Student: The target is a cupin domain-containing protein from Advenella: MLRCVRVYTDSRGQVQAQEGTLKYDEAERGDFTTAQMSANKVFFRHTPAGLASAWHPDPNRQLVVTLKGHLAFETEAGQHFEIREGDVLFTEETGGKGHRWRMIGDEPWVRVYITLPQDAVVPFMEN

The starting minibinder is: MEEFSDAAAYESPNILVLVRVAKDEDGDDIYKQVILMRIEDGEPTVLMTVDLDADDEIDVSFT

Co-folded model of the target and the binder:
Amino acid sequence: MLRCVRVYTDSRGQVQAQEGTLKYDEAERGDFTTAQMSANKVFFRHTPAGLASAWHPDPNRQLVVTLKGHLAFETEAGQHFEIREGDVLFTEETGGKGHRWRMIGDEPWVRVYITLPQDAVVPFMEN
Amino acid sequence: MEEFSDAAAYESPNILVLVRVAKDEDGDDIYKQVILMRIEDGEPTVLMTVDLDADDEIDVSFT
Repeated sequence: MLRCVRVYTDSRGQVQAQEGTLKYDEAERGDFTTAQMSANKVFFRHTPAGLASAWHPDPNRQLVVTLKGHLAFETEAGQHFEIREGDVLFTEETGGKGHRWRMIGDEPWVRVYITLPQDAVVPFMEN
Repeated sequence: MEEFSDAAAYESPNILVLVRVAKDEDGDDIYKQVILMRIEDGEPTVLMTVDLDADDEIDVSFT
């Protein structure tokens, strides 16, 4: 099971977070597959330790997979969650104040961004 | 007939990210994949496979 936090703009225009997972499906021949998703673009980012963001919504419907680091996130709605190595952030904000983050500890934040077509199906399962 | 070119885009004791380019017999790109794996006790588990068209962008620069 791959932990995933979904960050989205609700029907009132406020950014919320949902804890969940990305669903594993067994493929034919007994192979386990994670969600095989089409993407528009894949790129990596590195942020030196000790930084924090301003409030912002992410510009794309995307997955952000953390490869190294430890972060604290806060949403507009006042929700708090942490992101660590192996966690997936699924952002599909369509407005609002968004979220902010700060880095915890001395590690950099290394992550991969996977930008998604608007019609992509993400197999997110809320807890 | 496909041939694969795999390269590690990110590697640590716990996480491996491969970029795969599939090529035809003439050496032309057919499609690309990004394969994310977790390493636990020396055993890899595929976390996610991302499928891209041959002309889609993958930027592996960390600088």

All the structures and binding effects we discuss are predictions, not measurements.

Is binding predicted to be tighter or looser after the binder mutations V46->H + I58->F?

Tutor: Far looser. In the starting design, our reference, binder V46 on strand 4 only grazes target T34, while I58 on strand 5 rests against target V42. The mutant has no reliable bound structure. Phenylalanine may be too bulky beside V42, but the two mutations' effects cannot be separated.

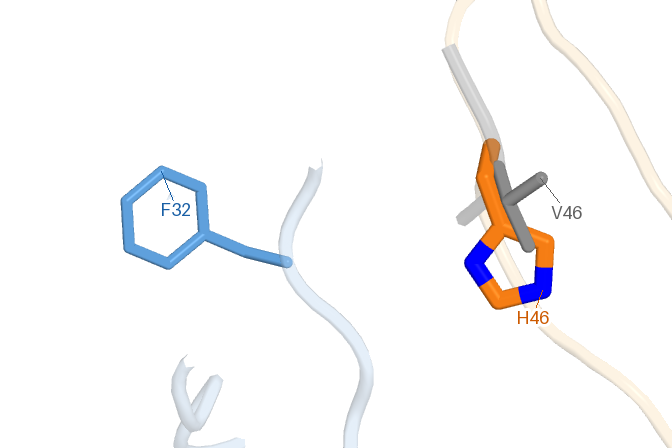
V46->H is shown with target F32, with the old side chain in gray, the new one in orange and the target in blue. Each close-up shows one of several predicted models, with close polar atoms joined by dashes; the text counts only contacts that most of the models share.

Student: Sort L47->V + I58->V into one of three bins: stronger binder, weaker binder, or no change.

Tutor: A much weaker binder, as modelled. Binder L47 on strand 4 touches target L2 and hydrogen-bonds through its backbone to target T34. Both mutations remove a carbon from a contacting side chain, and the binder can no longer be placed with confidence. Thinner hydrophobic packing at either site could be responsible.

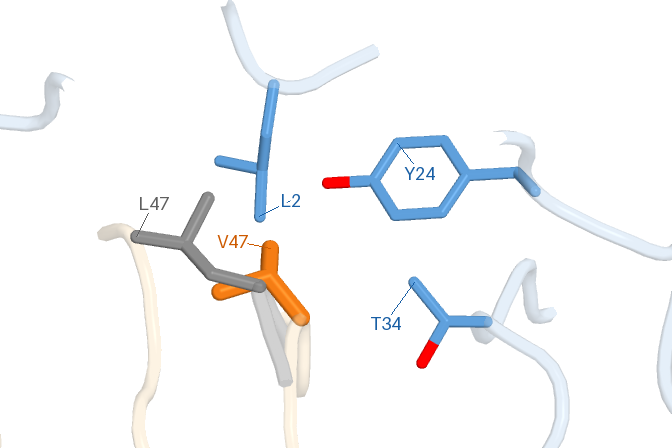
L47->V is shown with target L2, Y24 and T34.

Student: Characterise the predicted effect of N14->Y on binding.

Tutor: Strongly unfavourable: binding suffers. Binder N14 sits in a loop and hydrogen-bonds to target E85. With tyrosine, no convincing complex emerges. Tyrosine can donate a hydrogen bond too, but its hydroxyl lies much farther from the backbone, so it probably cannot stand in for the short amide.

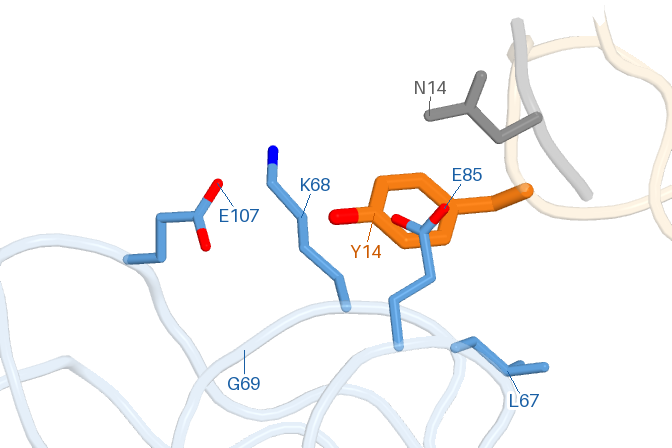
N14->Y is overlaid on the reference pose, with target L67, K68, G69, E85 and E107.

Student: Is the L36->V version a better binder than the reference?

Tutor: No, it's predicted to be far poorer. Binder L36 on strand 3 lies against target V65. Valine is shorter and branches nearer the backbone, so it may leave a gap at this hydrophobic spot or within the binder itself. Its actual contacts are too uncertain to describe.

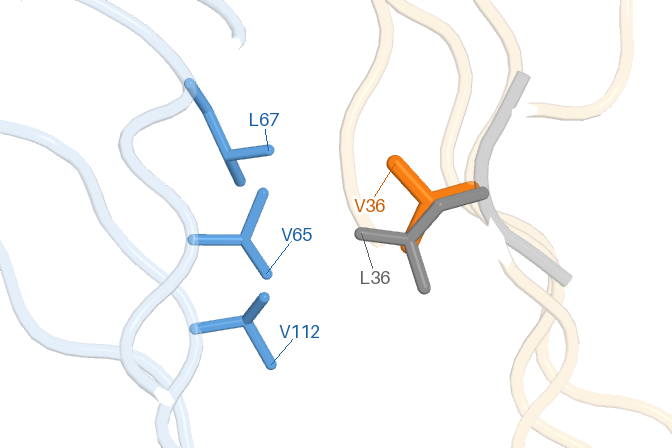
L36->V is shown with target V65, L67 and V112.

Student: True or false: F62->E would cost the binder some of its binding.

Tutor: True, predicted binding is lost. Binder F62, in the loop at the chain's end, nestles against target F44, H46 and V110. Glutamate keeps only H46, and a new contact between binder L52 and target A39 does not make up the difference. A charged group likely suits the nonpolar F44 and V110 poorly.

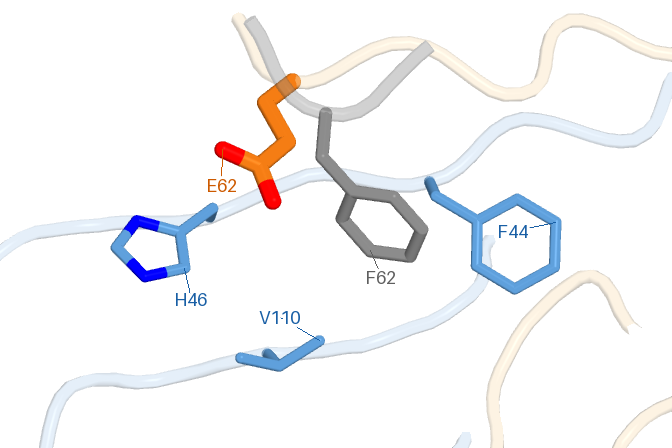
F62->E is shown with target F44, H46 and V110.

Student: Tighter or looser binding after N14->D + D59->N?

Tutor: Much looser in the prediction, with no dependable pose. Binder D59 on strand 5 pairs its backbone with target V42 and F44 and leans on target F43. Asparagine could in principle keep those bonds. Aspartate at 14, however, replaces a hydrogen-bond donor with a negative charge beside target E85. Repulsion is plausible, although this pair does not isolate it.

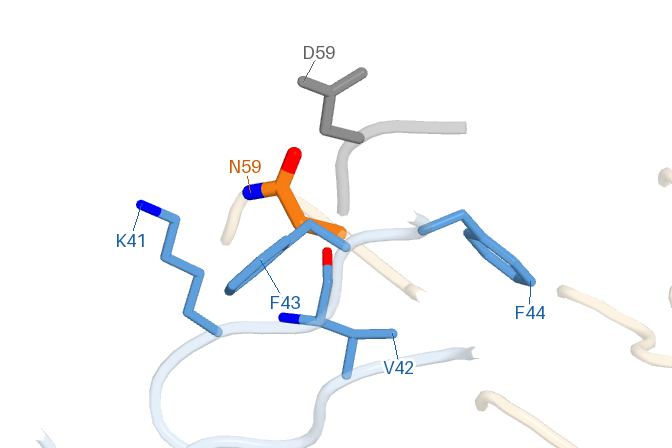
D59->N is overlaid on the reference pose, with target K41, V42, F43 and F44.

Student: Which bin does I15->L belong in: stronger binder, weaker binder, or no change?

Tutor: Stronger binder, by prediction. Binder I15 on strand 2 contacts target E85; leucine keeps that contact and also reaches target L67. Moving the branch point outward seems to fit the same atoms better against this hydrophobic neighbour. Elsewhere, binder L52 gains target A39, while binder L36 eases away from target V65. This design becomes the reference.

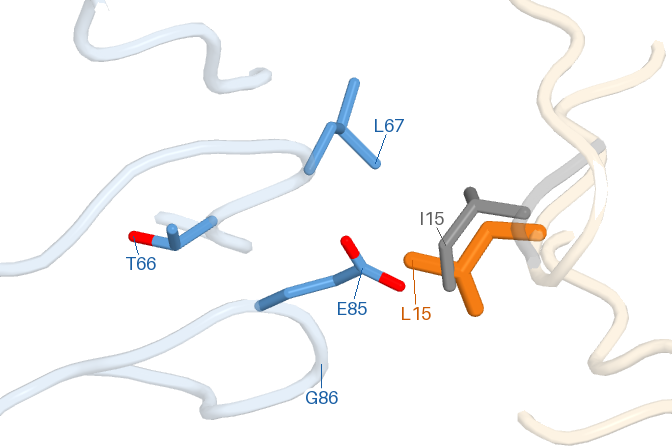
I15->L is shown with target T66, L67, E85 and G86.

Student: How would you characterise the effect of V17->F?

Tutor: Very unfavourable: modelled binding suffers. Binder V17 on strand 2 fits against target F44 and L67. Phenylalanine is also hydrophobic, yet it yields no trustworthy complex. The likely problem is size, with a ring crowding a space that valine already fills.

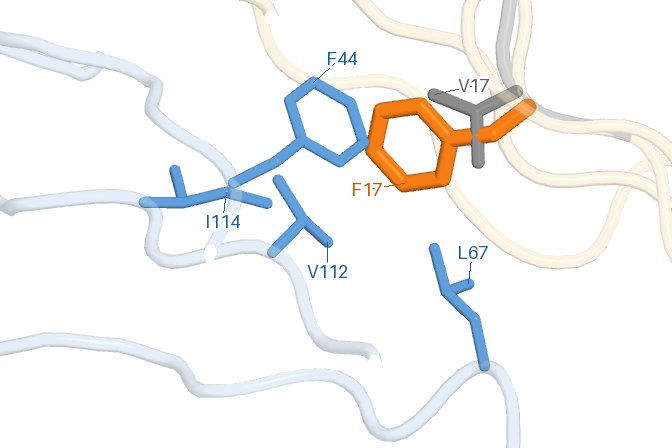
V17->F is shown with target F44, L67, V112 and I114.

Student: Is the V17->A + L36->M design expected to bind better than the reference?

Tutor: No, it's a much poorer binder by prediction. Alanine would shrink the side chain facing target F44 and L67. Methionine puts a longer, flexible chain where binder L36 now only brushes target V65 and L67. Either could disturb the packing, and there is no clear bound arrangement to inspect.

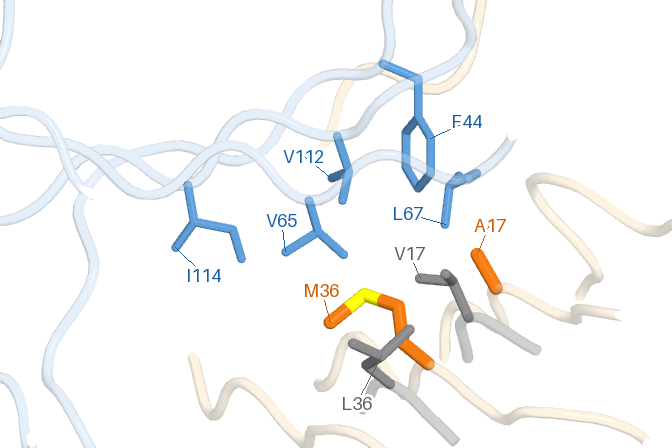
V17->A + L36->M is shown with target F44, V65, L67, V112 and I114.

Student: True or false: L36->W would give up some binding.

Tutor: True, a great deal of computed binding is lost, along with any well-defined pose. Leucine's light contact with target V65 and L67 need not mean there is room for tryptophan. Since the smaller valine also fares badly, this binder position may depend on leucine's particular shape.

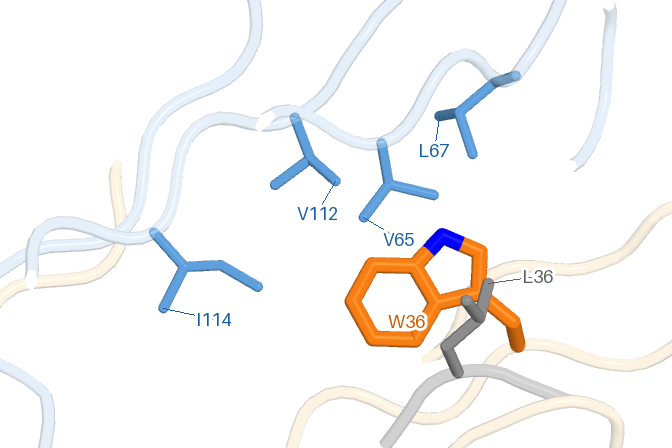
L36->W is shown with target V65, L67, V112 and I114.

Student: Tighter or looser after F62->E, now that the reference carries I15->L?

Tutor: Far looser, as predicted. Binder F62 still meets target F44, H46 and V110 in the reference, and this time the glutamate version cannot be reliably positioned at all. Both results suggest that this patch prefers a nonpolar ring. The contacts don't explain why the penalty is larger here.

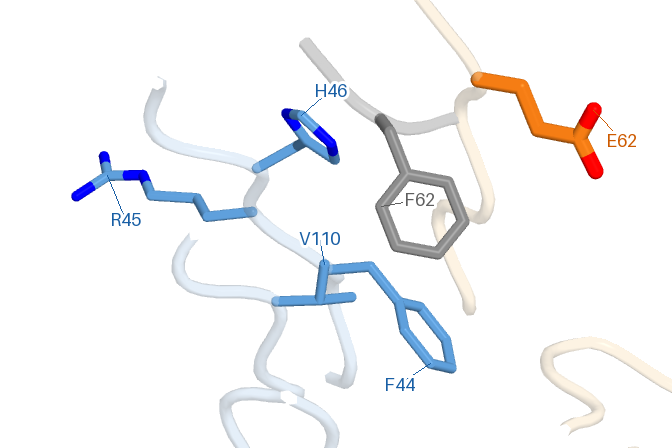
F62->E is shown with target F44, R45, H46 and V110.

Student: Sort Q33->L + D56->M: stronger, weaker, or no change.

Tutor: Much weaker in the model. Binder Q33 on strand 3 skims target Q36, and binder loop residue D56 skims target A39 and N40. Making both hydrophobic leaves the binding mode unresolved. Such faint contacts don't account for so large a loss; an effect on the binder's own fold is possible.

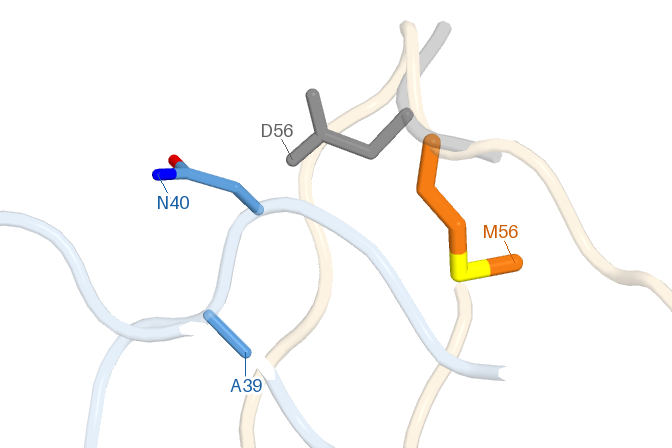
D56->M is shown with target A39 and N40.

Student: Characterise the effect of L47->V + D51->T on binding.

Tutor: Favourable: predicted binding improves. Both sit on binder strand 4. V47 keeps the contact with target L2 and the backbone bond to T34, and adds target Y24. T51 preserves the backbone pairing with target M37 and A39 and adds a hydrogen bond to target Q36. Both new residues are beta-branched, which may steady the strand, but neither can take sole credit. This becomes the reference, with I15->L retained.

Student: What does that say about the earlier L47->V + I58->V?

Tutor: It points toward I58->V as the trouble there, although the backgrounds differ.

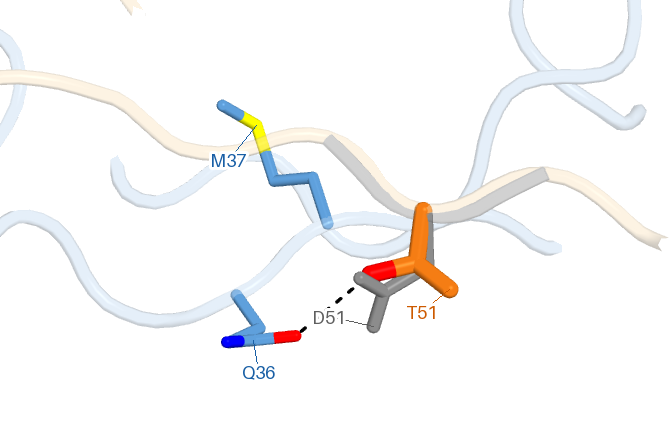
D51->T is shown with target Q36 and M37.

Student: Is the V34->P version a better binder than this reference?

Tutor: No, it's expected to be far poorer. Binder V34 on strand 3 sits against target V42, and the proline design has no credible bound pose. Proline lacks a backbone NH and restricts the chain's angles, so it probably distorts the strand that presents this contact.

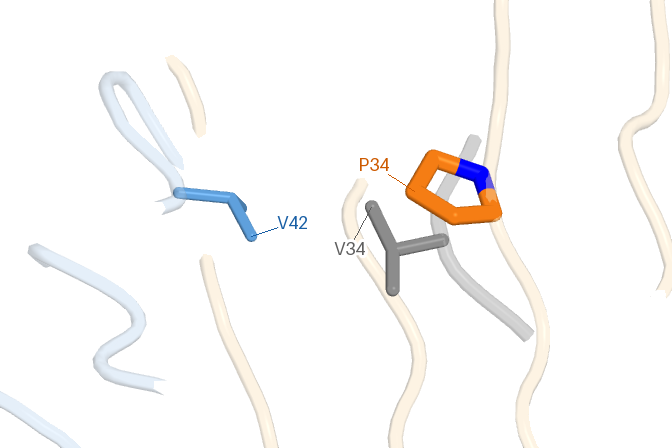
V34->P is overlaid on the reference pose, with target V42.

Student: True or false: M48->L would cost some binding.

Tutor: False; predicted binding stays about the same. Binder M48 on strand 4 touches target L2 and M37, while leucine keeps only M37. The L2 contact appears dispensable here when a similarly sized hydrophobic residue remains. With no clear gain, the reference keeps methionine.

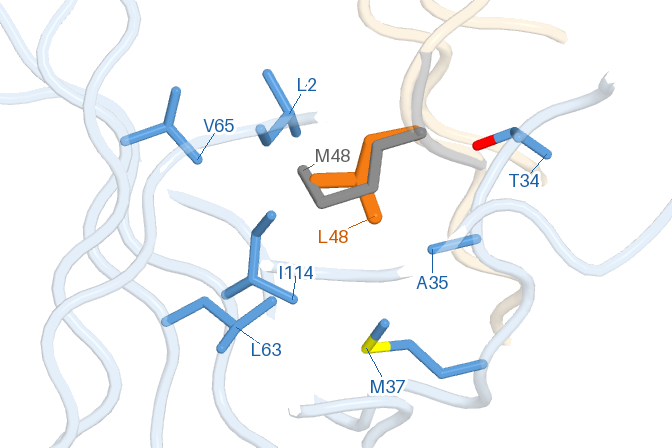
M48->L is shown with target L2, T34, A35, M37, L63, V65 and I114.

Student: Tighter or looser binding after Q33->L + I58->N?

Tutor: Far looser, as computed, and the binder's placement becomes uncertain. In the current reference, binder Q33 hydrogen-bonds to target Q36, which a leucine side chain cannot do. Asparagine at 58 would set a polar amide against target V42. Both positions appear in earlier unfavourable pairs, but never alone, so the blame stays open.

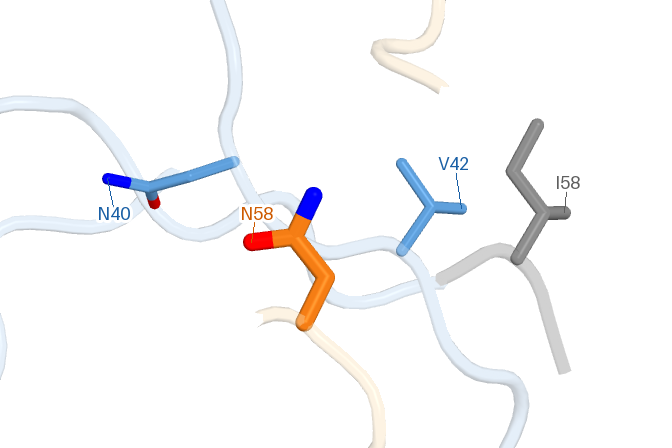
I58->N is overlaid on the reference pose, with target N40 and V42.

Student: Where does E3->I fall: stronger binder, weaker binder, or no change?

Tutor: Essentially no change is predicted. Binder position 3 lies on strand 1, and neither glutamate nor isoleucine makes a lasting contact with the target. That probably explains why removing a charge matters so little. The reference keeps E3.

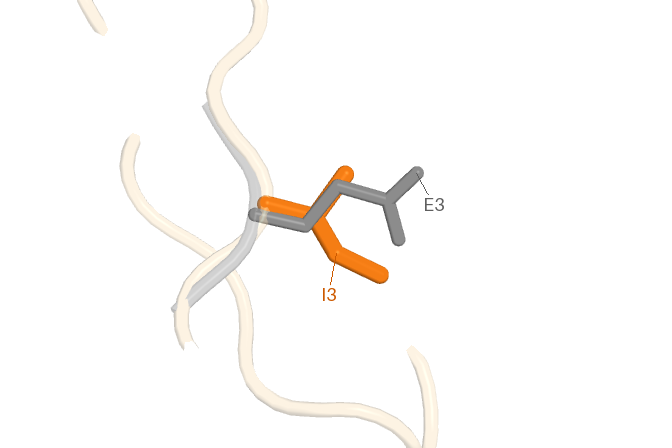
E3->I is shown, with no target residue near enough to draw.

Student: Characterise the effect of V50->P + F62->Q.

Tutor: Strongly unfavourable: modelled binding suffers, and no reliable complex remains. Binder V50 contacts target M37, A39 and I114 from the stretch of strand 4 that pairs with the target's backbone, which proline could distort. Glutamine also removes the ring facing target F44, H46 and V110. Either or both may matter.

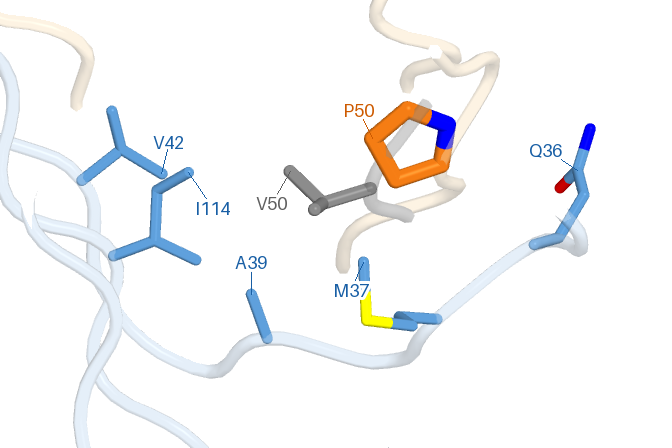
V50->P is overlaid on the reference pose, with target Q36, M37, A39, V42 and I114.

Student: Which design is best overall?

Tutor: The one carrying I15->L + L47->V + D51->T. It is predicted to bind far better than the starting design, and its interface is modelled with confidence. Its sequence is: MEEFSDAAAYESPNLLVLVRVAKDEDGDDIYKQVILMRIEDGEPTVVMTVTLDADDEIDVSFT

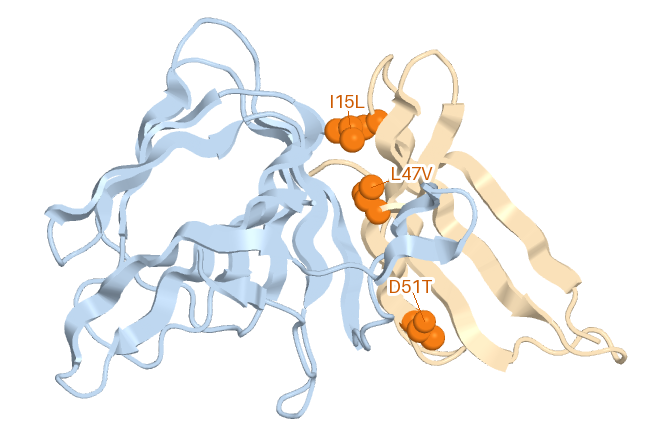
The final complex is shown with the target in pale blue, the binder in pale orange and the side chains from I15->L + L47->V + D51->T as orange spheres.

Student: What does this target want from a binder?

Tutor: The predictions favour backbone pairing supported by closely fitted hydrophobic side chains. Binder T49 and T51 pair with target M37, T51 also with A39, and binder E57 and D59 with the target strand bearing V42 and F44. Residues compatible with an extended backbone suit these stretches.

Around target F44, L67 and V110, they favour leucine at binder position 15, valine at 17 and phenylalanine at 62; binder A9 and Y10 also make contact there but are untested. Binder V34, L52 and I58 cover target V42, and binder V50 meets target I114. Position 48 accepts methionine or leucine, and valine at 47 with threonine at 51 is favoured as a pair. The best design also has polar side chains for hydrogen bonds: binder N14 to target E85, and binder Q33 and T51 to target Q36.

The predictions disfavour proline in the contacting strands, bulky rings at binder positions 14, 17 and 36, shortening L36, and a negative charge at 62. Changing Q33, D56 or I58, shrinking V17, or putting an acid at 14 also looks risky, though that evidence comes only from paired mutations.